# A helical minibinder against YALI0F18403p

The starting design is a helical minibinder of 87 residues with no reliably predicted position on its target, the fungal protein YALI0F18403p. All structures and binding outcomes described here come from computation, not measurement.

Target sequence: MKIKIKTLIGKEIEMDVEPEDQISVLKEKIEELEGIPPAQQRLVFTGKQLQDEKTIAENKIEAGASLHLVLALRGGN

Starting design: SEEIREEVEELIELMEEIAERIPEARVFARRLREAAKEGDRRALIELLKEMHYRFIDIMLEEEDKEIQEKIEEILDVIPKLVKLLLQ

This is the structural model for those sequences.
Amino acid sequence: MKIKIKTLIGKEIEMDVEPEDQISVLKEKIEELEGIPPAQQRLVFTGKQLQDEKTIAENKIEAGASLHLVLALRGGN
Amino acid sequence: SEEIREEVEELIELMEEIAERIPEARVFARRLREAAKEGDRRALIELLKEMHYRFIDIMLEEEDKEIQEKIEEILDVIPKLVKLLLQ
């Protein structure tokens, strides 16, 4: 299914994900496309920061969803 | 540019709508208005980045759905304005 990642600079990244994919996998896909290490990525959906060990389905992310990508200044938070 | 001015005004209005609940939004609205008046594009971009980081954190702590939805609108406008300033 296709989702959109919105970045601070106004860039929108479209990518295909599966409901069973963990958020960590999504961050790795973003690294492949944008070069941003997963440790520097904060993904936000519907007012919540997404946790690496949860799946797309567990966060109720559906086709056409828009996520915010925010860069952490230092890893881990 | 007229498009930049329109987006700045929209962002200010959105922040003023939540300012009673989130006083920090009123401070940002004032700072944004002042920075836009000065016309320094670099300073505007840096302020918008600061706002983006802060509003994400505020949204994550906020429990009121209406406030969260308004913050989502703010977070949608900020990248559009940054993109316009970088063109």

Each candidate makes its swaps in the working design, meaning the best binder so far.

## Binder helices 3 and 4

The first candidate combines L75R and D76L in helix 4 and is predicted to weaken binding. One position trades a hydrophobic side chain for a charge, and its neighbour does the reverse. Neither version sits reliably on the target, so contacts cannot explain the difference.

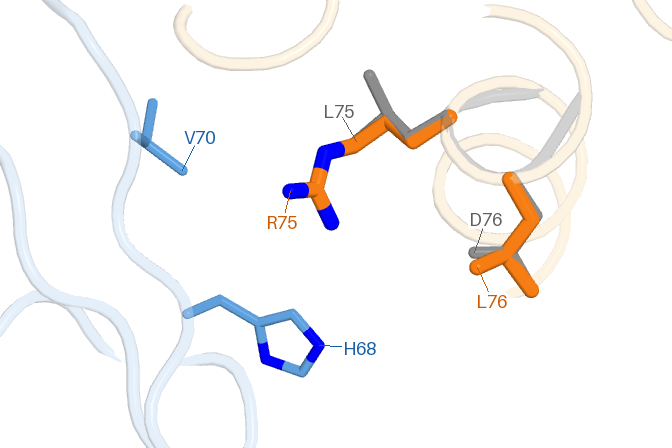
L75R and D76L near target H68 and V70, with the old binder laid onto the new pose, old side chains in gray, new ones in orange and target residues in blue. Throughout, dashed lines are the polar contacts of just the one model drawn; some don't hold up in repeat predictions, and the text doesn't count them.

With K49L and L60K in helix 3, predicted affinity decreases. Leucine and lysine change places along the helix, but the binder's position stays uncertain and offers no structural explanation.

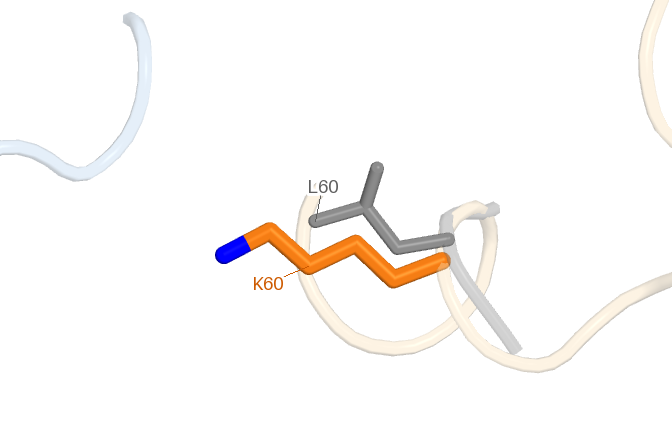
L60K, with the old binder laid onto the new pose and no target residue close enough to draw.

Pairing L60E with D76A is predicted to be harmful. Helix 3 gains a negative charge and helix 4 loses one, again without dependable contacts to interpret. The starting design remains the working design.

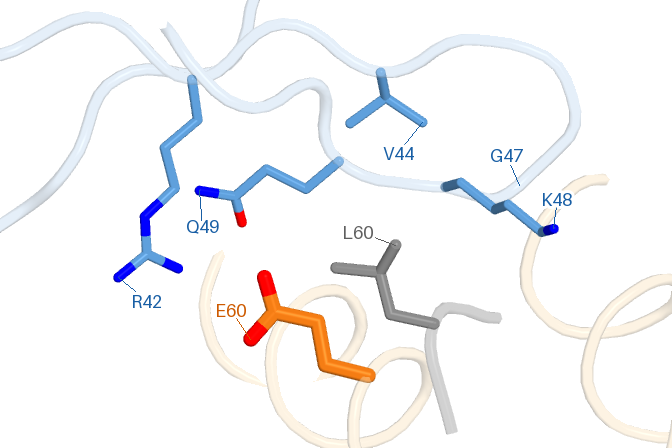
L60E beside target R42, V44, G47, K48 and Q49.

## Around target L8 and V70

H52W in helix 3 and P79S in helix 4 together are predicted to strengthen binding greatly. The binder now takes a well-defined position: W52 rests against target L8 and V70, while S79 hydrogen-bonds to the backbone of target T7 and L8. Tryptophan's broad ring plausibly suits these hydrophobic side chains, and serine supplies a hydroxyl while replacing a residue that tends to disrupt helices. Both swaps enter the working design and share the credit.

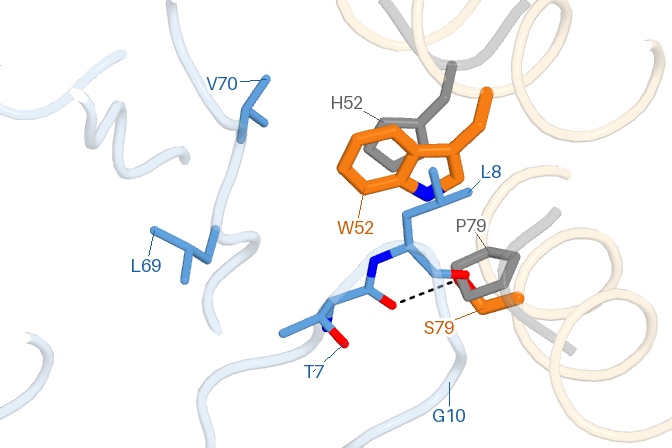
H52W and P79S with target T7, L8, G10, L69 and V70.

Predicted affinity decreases with K37R in helix 2 and the reversion S79P. Binder position 37 has no lasting target contact with either residue. P79 touches target L8 but loses serine's hydrogen bonds. Binder I56 and L75 also come off target H68, and binder L60 comes off target V44. Proline is the likelier cause, though it is not tested alone. A defined pose survives, which suggests that W52 helps hold the binder in place.

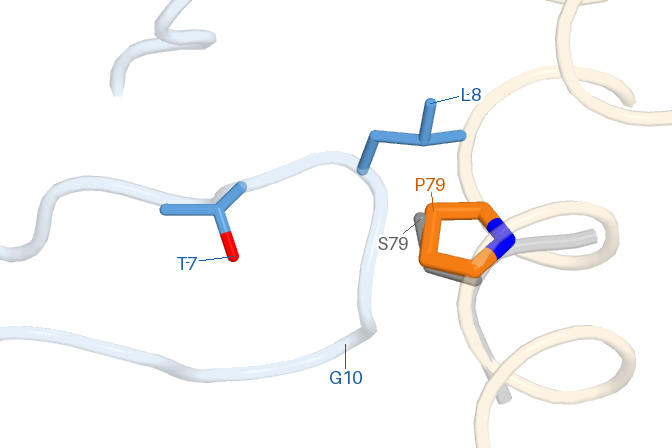
S79P next to target T7, L8 and G10.

The candidate carrying E46F and Y53I in helix 3 is predicted to be very harmful. Binder E46 has no stable contact to lose, whereas Y53 lies against target V70. After the swaps, the binder can no longer be placed reliably. Isoleucine may lack the reach of the aromatic ring, although the added phenylalanine could also contribute.

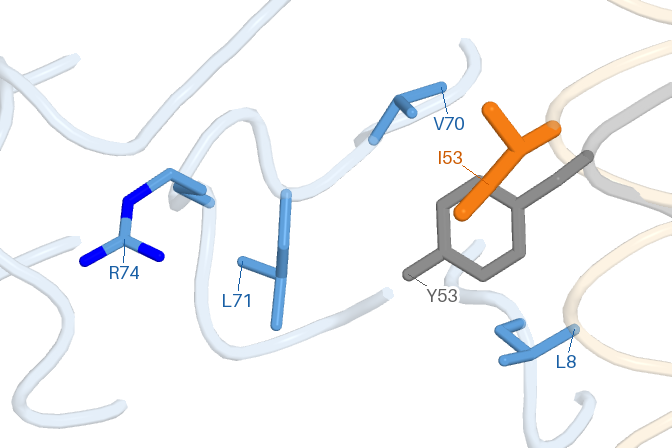
Y53I with target L8, V70, L71 and R74.

## Around target R42 and V44

On its own, L60R is predicted to weaken binding sharply. This helix 3 leucine nestles against target V44, K48 and Q49, and with arginine the complex loses its defined arrangement. A positive charge probably fits poorly against hydrophobic V44, especially with the target's positive R42 and K48 nearby.

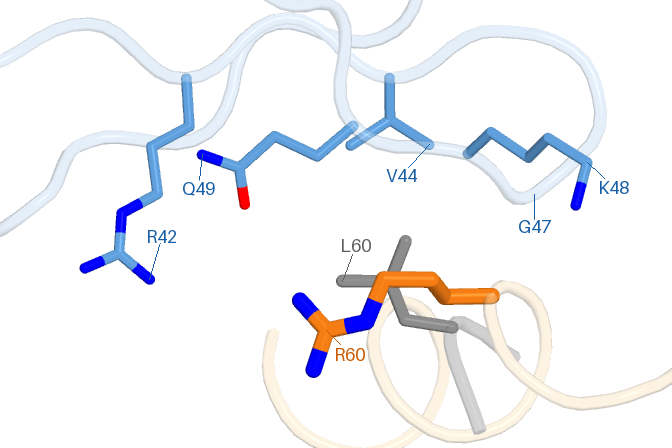
L60R among target R42, V44, G47, K48 and Q49.

D57R, also in helix 3, is predicted to be harmful. The aspartate forms a salt bridge with target R42, while the arginine finds no lasting partner. Replacing an attractive pair with like charges is the probable cost. The working design keeps both D57 and L60.

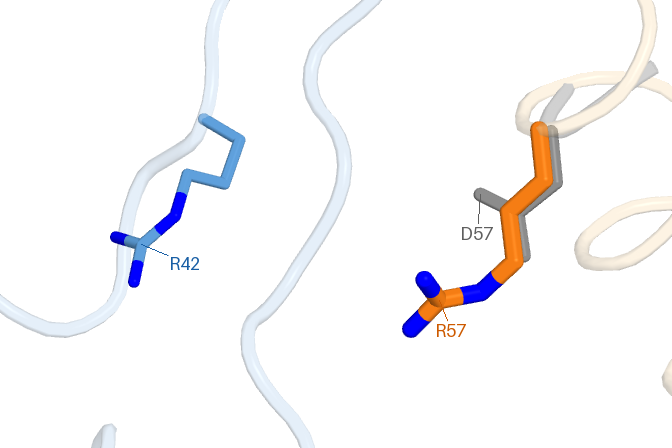
D57R opposite target R42.

## Target H68 and the neighbouring V44 surface

Predicted affinity increases with L75I in helix 4, and this swap joins the working design. Leucine lies against target H68, while isoleucine only grazes it, so the contacts do not account for the gain.

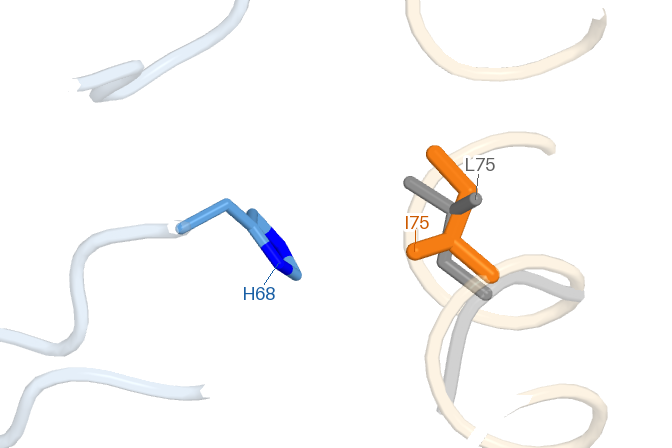
L75I beside target H68.

The same exchange in helix 3, L60I, is predicted to be harmless, with no clear gain. Isoleucine keeps the contact with target V44 but gives up K48 and Q49, suggesting that covering the valine is this position's main job. The working design retains leucine.

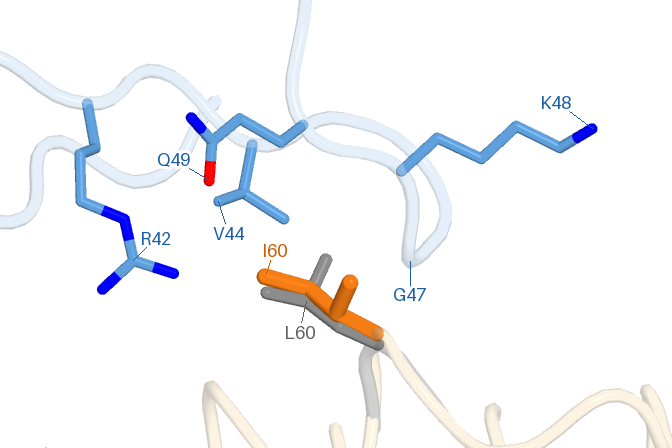
L60I with target R42, V44, G47, K48 and Q49.

## The target's L8–I9 loop and binder helix 2

Reverting both W52H and S79P is predicted to weaken binding greatly. In the working design, W52 covers target L8 and V70, and S79 hydrogen-bonds to the backbone of target T7. Without this pair the binder's placement is uncertain again, even with I75 present.

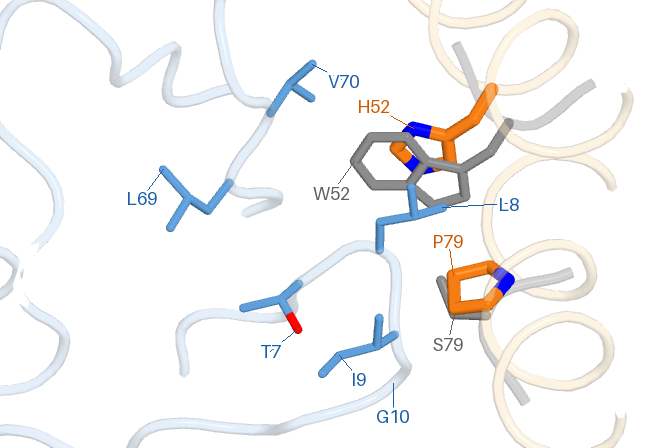
W52H and S79P with target T7, L8, I9 and V70.

E46N with W52S makes predicted affinity decrease steeply. Binder position 46 still makes no stable contact. S52 touches target L8 but no longer reaches V70, and binder K49 also loses its contact with target L8. Serine seems too small to span the patch, though its effect is not separated from that of E46N.

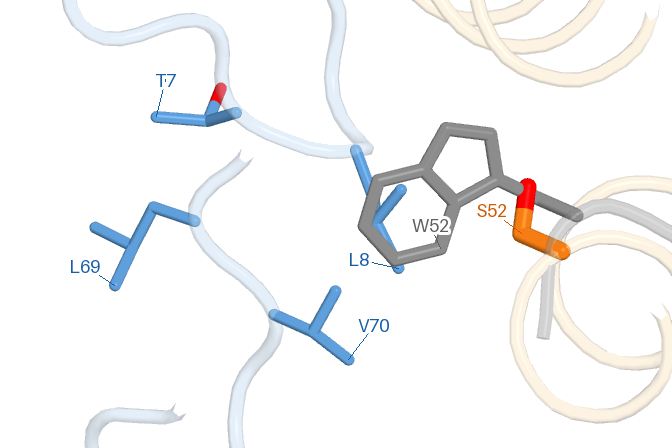
W52S near target T7, L8, L69 and V70.

The combination of K49Y in helix 3 and V82Y in helix 4 is predicted to be very harmful. Y49 meets target L8, as the lysine does. Y82 keeps valine's contact with target I9 and adds L8, but binder L86 loses its hold on I9. The bulky rings may crowd this loop, and either could be responsible.

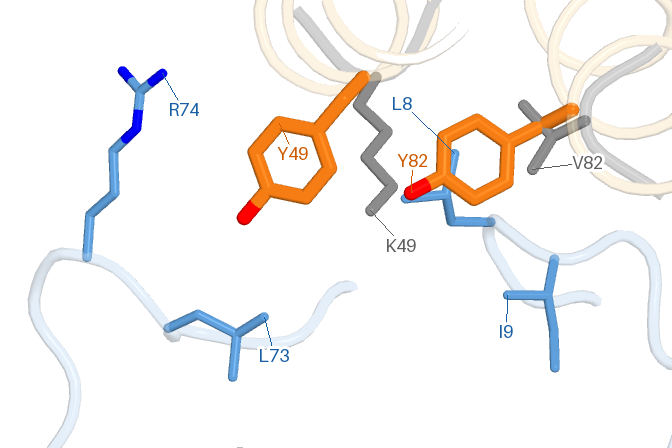
K49Y and V82Y with target L8, I9, L73 and R74.

R31E in helix 2 leaves predicted affinity about unchanged. Neither side chain engages the target consistently, which probably explains why reversing the charge is tolerated. The swap is not carried forward.

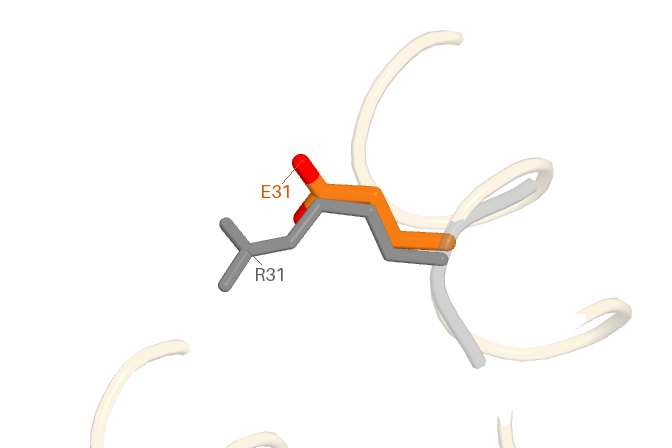
R31E, with no target residue close enough to draw.

V77T and V82I, both in helix 4, are predicted to be helpful. Binder position 77 has no lasting contact before or after, while I82 reaches target L8 as well as I9. The hydrogen bond to target H68 also passes from binder E72 to D76. Isoleucine may fill the space beside the loop without tyrosine's bulk, but a contribution from T77 cannot be excluded. Both swaps enter the working design.

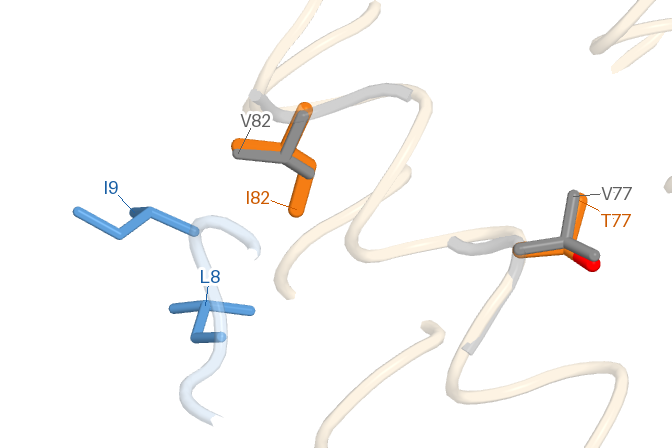
V77T and V82I with target L8 and I9.

## Across the target's sheet, from V44 to V70

The candidate with L60I and E61A in helix 3 is predicted to be harmless, leaving binding much the same. I60 again holds target V44 while releasing K48 and Q49, and binder position 61 has no stable contact in either form. Neither swap is kept.

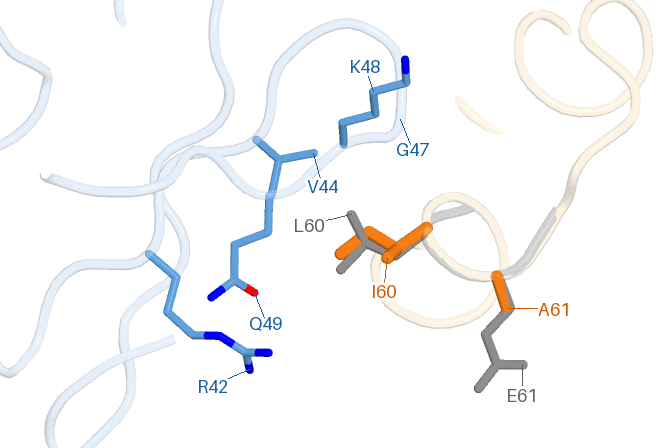
L60I and E61A with target R42, V44, G47, K48 and Q49.

Predicted affinity decreases sharply with Y53H in helix 3 and K83T in helix 4. Y53 sits against target L8 and V70, whereas H53 only brushes these and L71. T83 replaces lysine's glancing contacts with target I9 and G10 with a hydrogen bond to the I9 backbone. Meanwhile, binder D76 and S79 lose their hydrogen bonds to target H68 and T7, respectively. The smaller, more polar histidine may cover the patch poorly, though either swap could cause the wider losses.

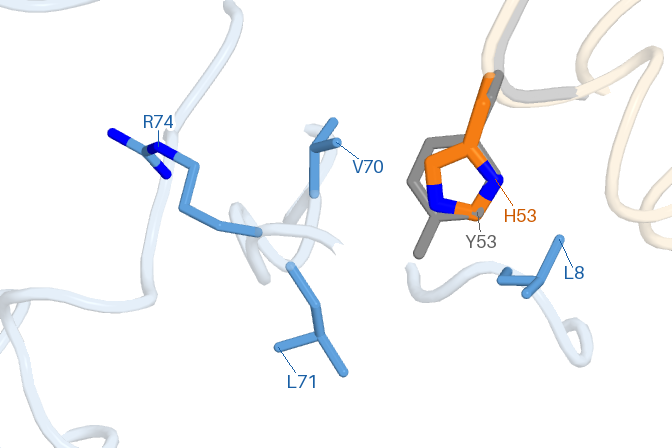
Y53H beside target L8, V70, L71 and R74.

Together, W52Y and I82N are predicted to weaken binding greatly. Y52 keeps target L8 but loses V70. N82 still touches target L8 and I9 and adds a hydrogen bond to the L8 backbone. Elsewhere, binder K49 leaves target L8, binder I56 leaves target H68, and the hydrogen bond to H68 returns from binder D76 to E72. A smaller ring and a polar amide against hydrophobic side chains are both plausible costs.

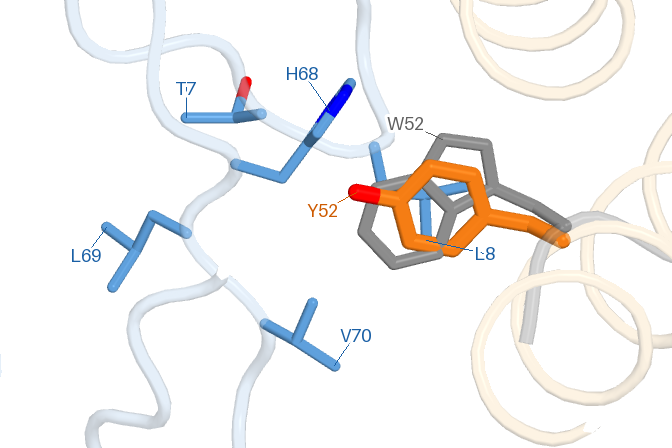
W52Y with target T7, L8, H68, L69 and V70.

## The whole interface

The best design carries H52W, L75I, V77T, P79S and V82I. It has a confidently modelled interface and is predicted to bind far more strongly than the starting design.

Final design: SEEIREEVEELIELMEEIAERIPEARVFARRLREAAKEGDRRALIELLKEMWYRFIDIMLEEEDKEIQEKIEEIIDTISKLIKLLLQ

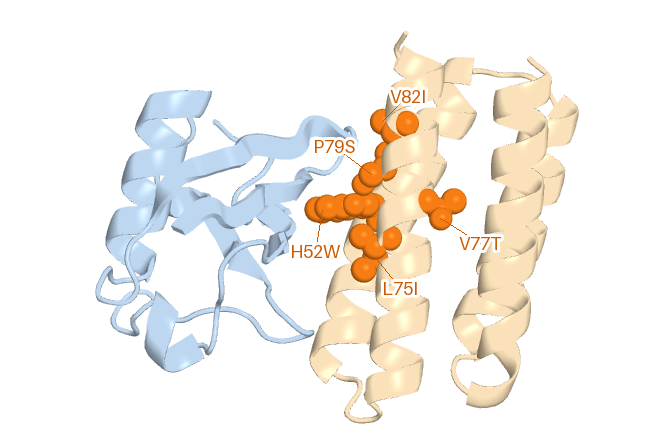
The final complex, with the target in pale blue, the binder in pale orange and side chains that differ from the start as orange spheres.

The predictions favor hydrophobic cover over target L8, I9, V44 and V70. On binder helix 3, this means large aromatics, W52 and Y53, across target L8 and V70, and leucine or isoleucine at position 60 against target V44. Binder K49, I56 and M59 extend the footprint over target L8, H68 and G47, respectively. On helix 4, the favored design places I75 beside target H68, with aliphatic I82 and L86 at the loop carrying target I9.

Polar partners border this surface. Binder S79 hydrogen-bonds to the target loop's backbone, acidic D57 pairs with target R42, and acidic D76 meets target K6 and H68.

The predictions argue against positive charge at binder positions 57 and 60. On the less direct evidence of paired swaps, they also disfavor smaller side chains at 52 and 53, proline at 79, and bulky or polar replacements at 82, even when these add a contact.